An exposed β-strand poses a double chemical problem for a binder: its backbone needs hydrogen-bond partners in the right register, and the side chains around it mix greasy with polar and charged. Such was the site on this target, a disease resistance R13L4/SHOC-2-like LRR domain-containing protein from Sapindales. All structures and outcomes described here were computed, and none was measured in an assay.

The target sequence, possibly one domain of the protein: MFTFNSIAKLKSLQILSIKQSGECSFALLQPLSDCPCPADLRLRGKIEKLPEDMHIILPNLEYLSLENSNFDDDPMPALEKMSNLVILDLHYDSYSGNRLICTAKGFPRLEILQLLVDELEEKQVEEGAMPRLRGLRIPEDLKSRIPERLISIPPPAEGE

The starting 94-residue minibinder: MSEELRKVIKKYSEYRESPDAEVILEALEKFLEEAGIDSPEIKAELKEIVEDLEKRNRNHGDIFLFKVDDVEVAIFITKDEDGKIGFLVAPFNN

Folding the sequences together gives this model.
């Protein structure tokens, strides 16, 4: 069984990148509970589902990037509760579902949101969400379903 | 599932490090050879990870996960606070 606790050098990591080749079973993110240190987490590869207790597993996380994850459950219940998250970047093929509902208390410290998602059917960002947002890149059809105060937020600077 | 692959993984399960990234690349290639893993894609990914770590700030970790013959393998590659690159191999989910 893989456990981060057996690797003492990892207890001080600031940035953790995880990359999968082929159809690996890194579908469950629970092993990360043994390595809560990272402020920056970058995942490339299939995950089955974002755990709803992710804010407990990675309490210090400030930057999250997902790529090629191919999950289809709405990520907002898991991610919007991450109280220290500053940057969320969902790249191509990360989320393939059609629902995205962000609640009024979601993402209290988020400053940058980039969503490369297609054809949402059920979509809403409630009033009050993302009170600190300053950079926004989302699909055009989602812009009609977000609070008016967020509509004028420019895309993130090129350096992210 | 190959017991020989598991024995090779266990041999490389202790963390190894060096200030010289080429030493780490040689050790990774030797692991692949001993494990019977003949995959240009895996070799290329490991080389890219090590080369990217040489350029990065300290305290960065990479985990590369792949599957060979129903055995899931994790290679943990890190750059520590002293700037040394190191790795270990572990079975994933097993």
């Amino acid at each position: 069984m893989f456990t981060f606790n057996s690797i003492a050098k990892l207890k001080s990591l600031q940035i953790l990148s995880i990359k999968q080749s082929g159809e690996c079973s890194f579908a469950l993110l629970q092993p990360l509970s043994d390595c809560p240190c990272p402020a920056d987490l970058r995942l490339r590869g299939k995950i089955e589902k974002l755990p709803e207790d992710m804010h407990i597993i990675l309490p210090n996380l400030e930057y999250l990037s997902l790529e090629n994850s191919n999950f289809d459950d709405d990520p907002m219940p898991a991610l919007e509760k991450m109280s220290n998250l500053v940057i969320l970047d969902l790249h191509y093929d990360s989320y393939s579902g059609n629902r995205l509902i962000c609640t009024a208390k979601g993402f209290p410290r988020l400053e940058i949101l980039q969503l490369l998602v297609d054809e949402l059917e059920e979509k809403q960002v409630e009033e009050g969400a993302m009170p600190r947002l300053r950079g926004l890149r989302i699909p055009e059809d989602l812009k009609s379903r977000i609070p008016e105060r967020l509509i004028s937020i420019p895309p993130p600077a090129e350096g992210e | 599932m190959s017991e020989e692959l598991r024995k090779v993984i266990k041999k490389y399960s202790e963390y190894r490090e060096s200030p010289d990234a080429e030493v780490i690349l040689e050790a990774l290639e030797k692991f692949l050879e001993e494990a019977g893993i003949d995959s240009p894609e895996i070799k290329a990914e490991l080389k890219e990870i090590v080369e990217d770590l040489e350029k990065r700030n300290r305290n960065h970790g990479d985990i590369f996960l792949f599957k060979v013959d129903d055995v899931e393998v994790a290679i943990f590659i890190t750059k520590d606070e002293d700037g040394k690159i190191g790795f270990l191999v572990a079975p994933f989910n097993n």

The binder's second strand paired with the target's strand from Ile15 to Ser21, while its third lay against the target's N-terminal region. Each candidate was made from the current lead, initially this design, and compared with it.

The first candidate was Y15I+E72D. Binder Tyr15 had rested on target Lys9, and Glu72 had touched target Cys24 and Ser25, hydrogen-bonding to the latter. The pair was predicted to be harmful. Ile15 found no steady partner, and Asp72 kept only Cys24. Both side chains probably lacked reach, though their effects could not be separated.

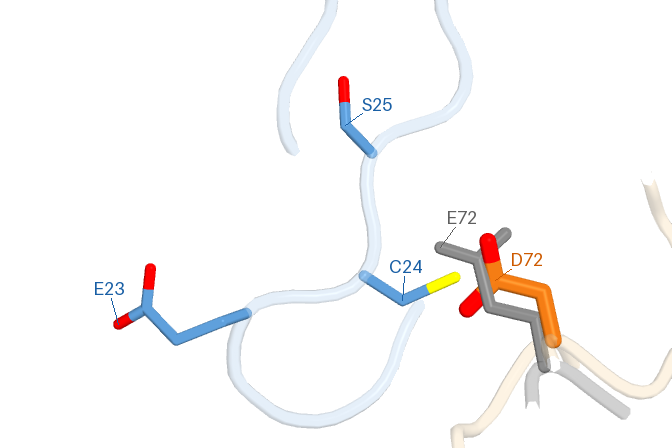
E72D beside target Glu23, Cys24 and Ser25, with the old side chain gray, the new one orange and target residues blue. In every panel, a dashed line is a polar contact in that particular model; only those that persist from model to model count as bonds in the text.

F66S replaced a binder ring that only grazed target Ser21 and Cys24. This was predicted to be harmful. Serine grazed the same residues, while binder Phe92 slipped off target Phe26. The local contacts explained little; perhaps the ring had supported the binder's own fold.

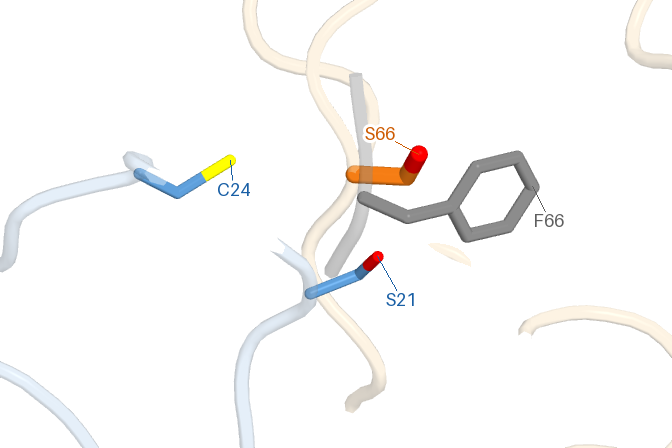
F66S with target Ser21 and Cys24.

I63T altered the middle of the pairing strand, where binder Ile63 nestled against target Phe4, Leu16 and Ile18 and made backbone hydrogen bonds to Ser17 and Lys19. The substitution was predicted to be very harmful, and the complex could no longer be modelled with confidence. Threonine retains the β-branch, but its smaller, polar side chain presumably suited this greasy patch poorly.

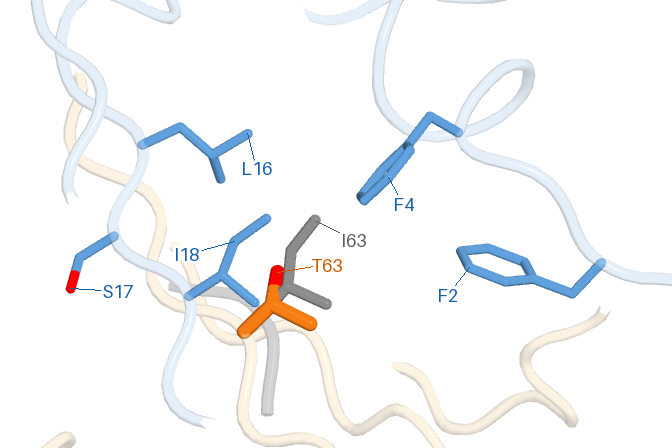
I63T with target Phe2, Phe4, Leu16, Ser17 and Ile18.

I63Y put an aromatic ring in place of the same isoleucine, among the same three hydrophobic partners. It too was predicted to be severely harmful, leaving no reliable binding arrangement. Tyrosine may have been too long, with a hydroxyl that would be costly to bury.

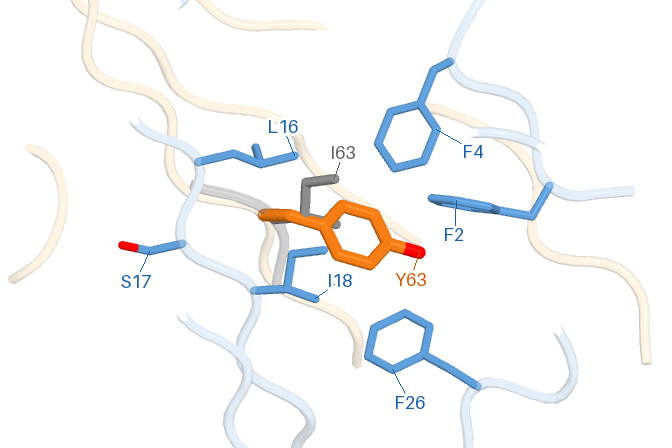
I63Y with target Phe2, Phe4, Leu16, Ile18 and Phe26.

Next came D62F, on the strand's opposite face, where binder Asp62 merely brushed target Ser17. It was predicted to be helpful and became the current lead. Phe62 lay across target Ser17 and Lys19, while binder Ile49 gained contact with Lys19 and Asn59 with Gln14. The ring probably helped by covering the serine and the lysine's hydrocarbon stem; phenylalanine also favors strands more than aspartate does.

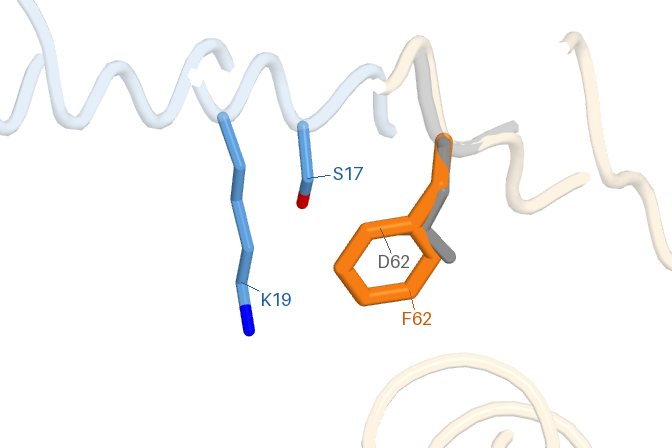
D62F with target Ser17 and Lys19.

I49V shortened the residue in the binder's third helix that now touched target Lys19. The prediction was that this would be harmful. Valine made no steady target contact, and binder Phe92 left target Phe26, although Thr78 gained target Leu10. The missing carbon may have loosened packing around the lysine or within the binder.

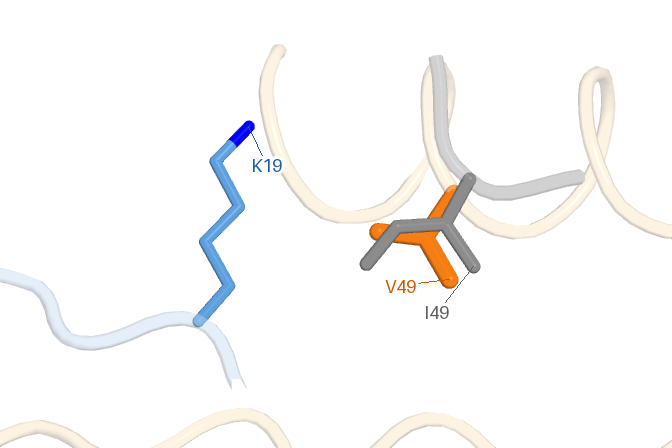
I49V with target Lys19.

N59P changed the loop entering the pairing strand, where binder Asn59 leaned on target Gln14 and formed backbone hydrogen bonds with Gln14 and Ile15. It was predicted to be harmful. Proline touched target Leu13 but lost both backbone links, plausibly because it has no amide hydrogen and restricts the chain's geometry.

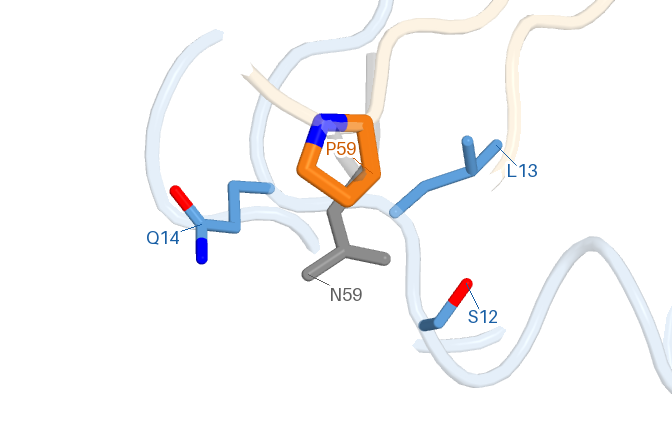
N59P with target Ser12, Leu13 and Gln14.

In H60F+K67Y, binder His60 had covered target Ile15 and hydrogen-bonded to Ser17, whereas Lys67 had no regular partner. Together the substitutions were predicted to be very harmful. Phe60 kept Ile15 but could not make the hydrogen bond, and Tyr67 reached target Cys24. Both salt bridges to target Lys9 also vanished, as did binder Ile49's contact with Lys19. The lost histidine bond was a plausible cause, but neither substitution was tested alone.

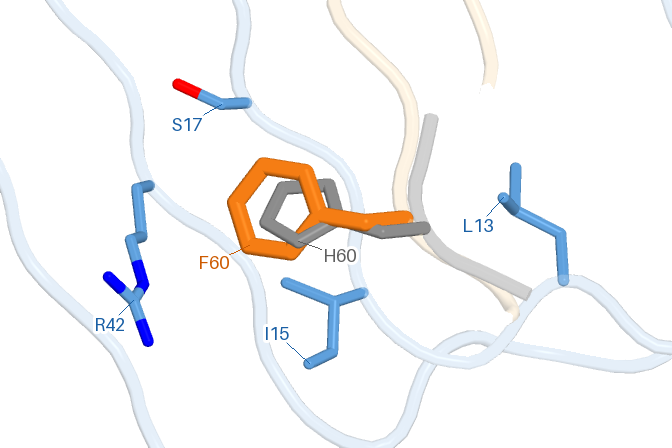
H60F with target Leu13, Ile15, Ser17 and Arg42.

N59V returned to the binder asparagine that lay on target Gln14 and paired with the backbone there and at Ile15. Valine was predicted to be helpful, and this candidate, retaining D62F, became the current lead. Val59 preserved both backbone links, added another hydrogen bond to Gln14, and contacted target Ser12, Leu13 and Gln14. Binder Arg58 settled onto target Gln14 and Ile15, and His60 onto Ser17, though Ile49 left Lys19. Unlike proline, valine apparently added nonpolar packing without sacrificing the pairing.

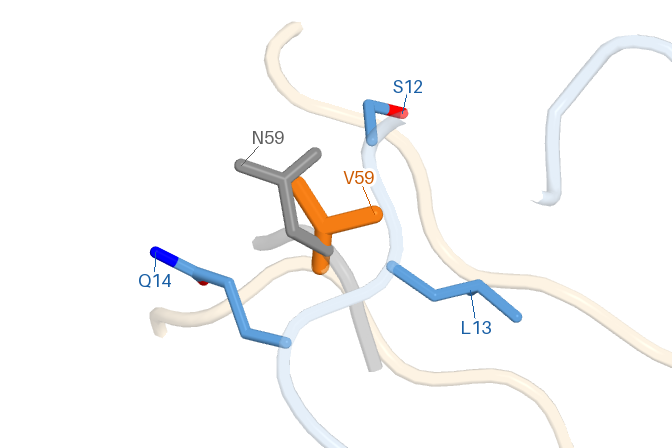
N59V with target Ser12, Leu13 and Gln14.

G61F added a ring where binder Gly61 had offered only backbone hydrogen bonds, to target Ile15 and Ser17. This was predicted to be harmful. Phe61 kept those bonds and reached target Ile7, Leu10 and Leu16, but binder Phe76 lost Ile7, and Tyr15 and Glu17 lost target Lys9. Despite suitable chemistry, the ring probably crowded its neighbors.

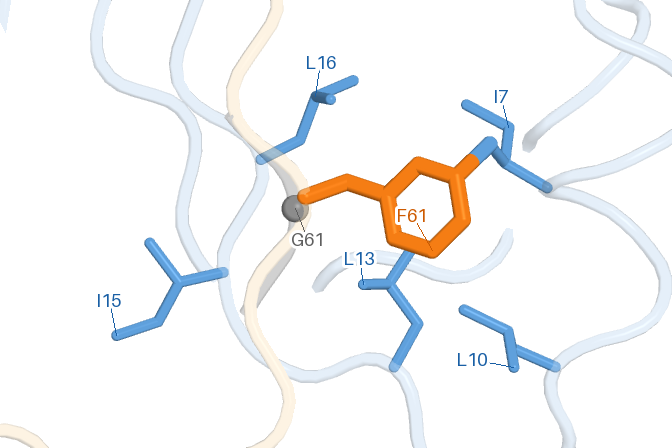
G61F with target Ile7, Leu10, Leu13, Ile15 and Leu16.

P91E replaced a proline in the binder's fourth strand that scarcely met target Phe2. It was predicted to be harmless, with no clear gain, and was not kept. Glu91 formed a backbone hydrogen bond with Phe2, and small gains appeared at target Leu10 and Ser25, while binder Tyr15, Glu17 and Asp80 all released target Lys9. Either the changes cancelled or these peripheral contacts mattered little.

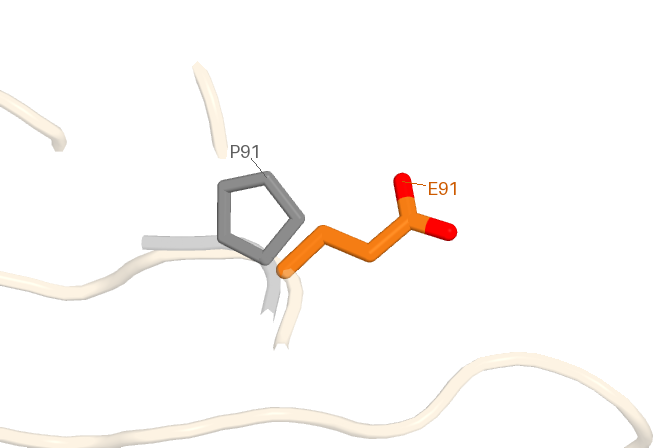
P91E, with no target residue close enough to be drawn.

L65H addressed the far end of the pairing strand, where binder Leu65 sat against target Gln20 and Phe26 and bonded to the backbone of Lys19 and Ser21. Histidine was predicted to be harmful. It kept the pairing, hydrogen-bonded to Gln20 and touched target Cys24, but lost Phe26, while binder Glu72 left Cys24. A polar bond seemed poor compensation for hydrophobic packing.

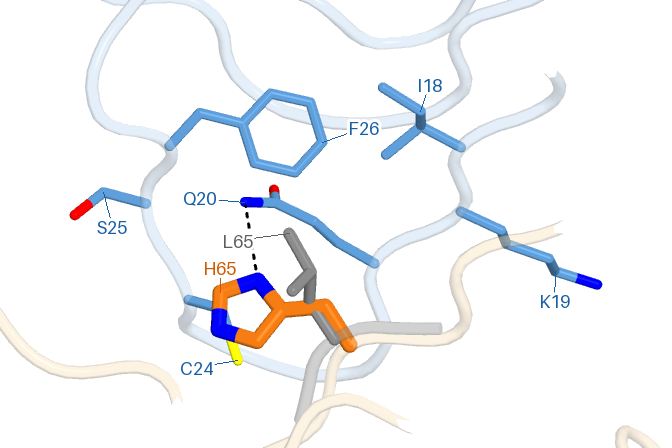
L65H with target Ile18, Gln20, Cys24 and Phe26.

I63A trimmed to a methyl group the binder side chain lodged against target Phe4, Leu16 and Ile18. The predicted effect was very harmful. The backbone bonds survived, but all three side-chain contacts disappeared, and several others further off were lost. Binder Phe76 picked up Phe4, evidently too little recompense for an underfilled pocket.

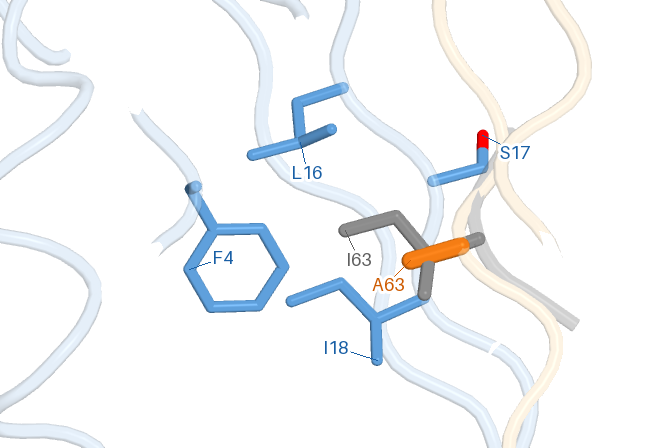
I63A with target Phe4, Leu16, Ser17 and Ile18.

F92I exchanged the ring near the binder's C-terminus that contacted target Phe2 and Phe26. It was predicted to be harmless, leaving the current lead in place. Ile92 had no lasting target contact, so this aromatic cluster appeared dispensable, and its loosening in earlier candidates probably did not explain their decline.

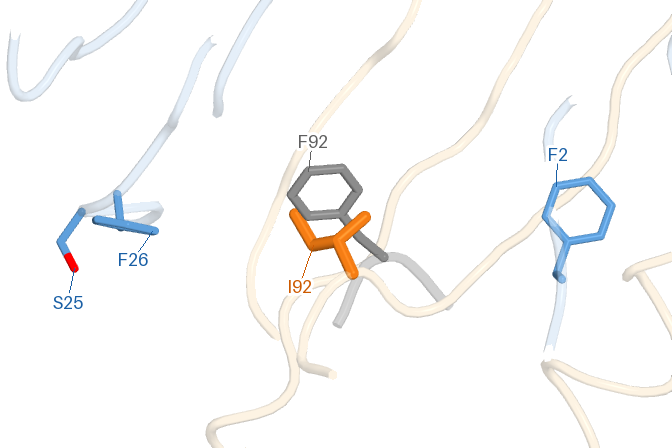
F92I with target Phe2, Ser25 and Phe26.

F62A removed the binder ring resting on target Ser17. This was predicted to be harmful. Alanine only skimmed the serine, and binder His60 lost its packing there, despite gains elsewhere at target Gln14, Lys19 and Arg44. The benefit of D62F therefore seemed to involve the ring itself, beyond simply removing a charge.

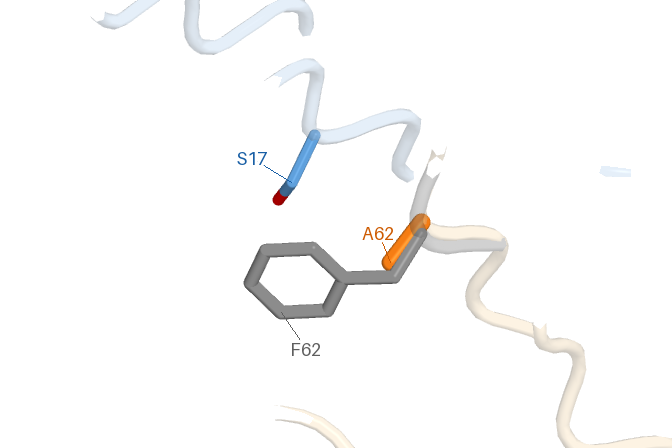
F62A with target Ser17.

F62H+I63F changed two neighbors in the binder, Phe62 over target Ser17 and Ile63 against target Phe4, Leu16 and Ile18. The combination was predicted to be harmful. His62 still covered Ser17; Phe63 kept the backbone bonds and Ile18 but traded Phe4 and Leu16 for target Phe2. The decline was milder than with the other replacements at 63, consistent with a need for nonpolar bulk of the right shape, although histidine's share remained unknown.

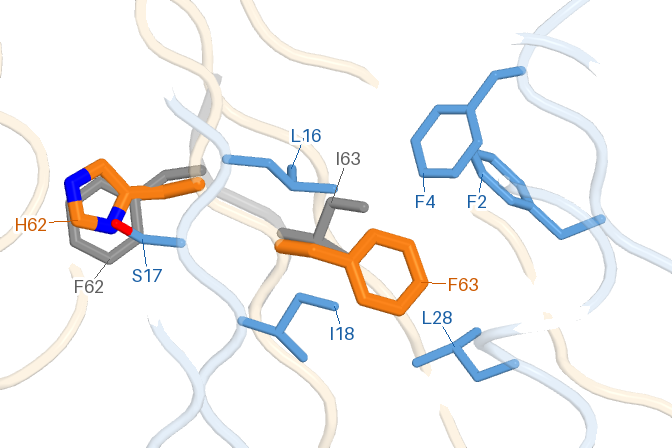
F62H+I63F with target Phe2, Phe4, Leu16, Ser17 and Ile18.

D52E+G61A combined a change at binder Asp52, a helix residue without a steady target partner, with one at Gly61, which paired with target Ile15 and Ser17. It was predicted to be helpful and became the current lead. Ala61 kept the pairing and touched target Ile7, while Glu52 just approached target Arg42. Binder Glu45 and Glu48 gained salt bridges to target Arg44 and Lys19, respectively, and Val59 reached Leu10, though a few contacts, including Asp80's bridge to Lys9, lapsed. A methyl may have fitted where a ring crowded, and glutamate suits both a helix and a basic neighborhood, but neither could be credited alone.

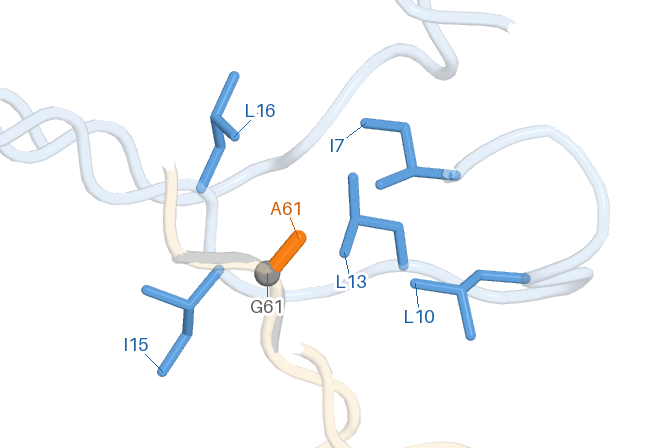
G61A with target Ile7, Leu10, Leu13, Ile15 and Leu16.

That candidate was the best overall. Carrying D52E+N59V+G61A+D62F, it was predicted to bind far better than the start, with a confidently modelled interface.

Its sequence: MSEELRKVIKKYSEYRESPDAEVILEALEKFLEEAGIDSPEIKAELKEIVEELEKRNRVHAFIFLFKVDDVEVAIFITKDEDGKIGFLVAPFNN

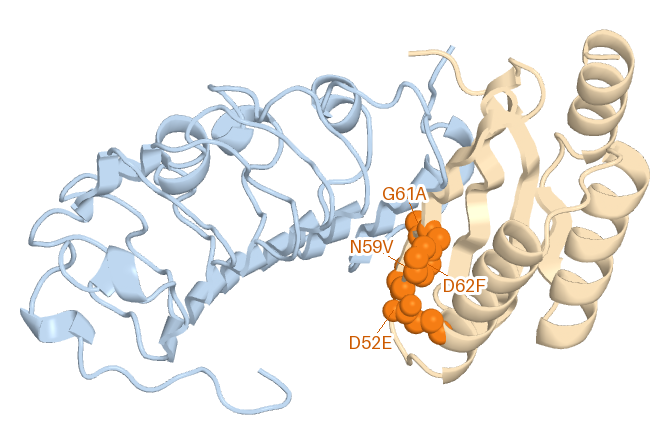
The whole final complex, with the target pale blue, the binder pale orange and side chains that differ from the start as orange spheres.

The predictions favored a binder whose residues 59 to 65 paired with the target backbone from Gln14 to Ser21. On the hydrophobic face, they favored isoleucine at binder position 63 against target Phe4, Leu16 and Ile18, leucine at 65 against Phe26, valine at 59 and a small residue at 61. On the other face, they favored phenylalanine at 62 over target Ser17 and Lys19. The best design also kept hydrogen bonds from binder His60 to Ser17 and Glu72 to Ser25, and set helix glutamates against target Lys19 and Arg44, though their individual worth was not isolated. Contacts from binder Phe92 and to target Lys9 looked more negotiable.

What the predictions disfavored was proline at binder position 59, a large ring at 61, histidine at 65, trimming of Ile49, Phe62 or Phe66, and above all a smaller or hydroxyl-bearing side chain at 63.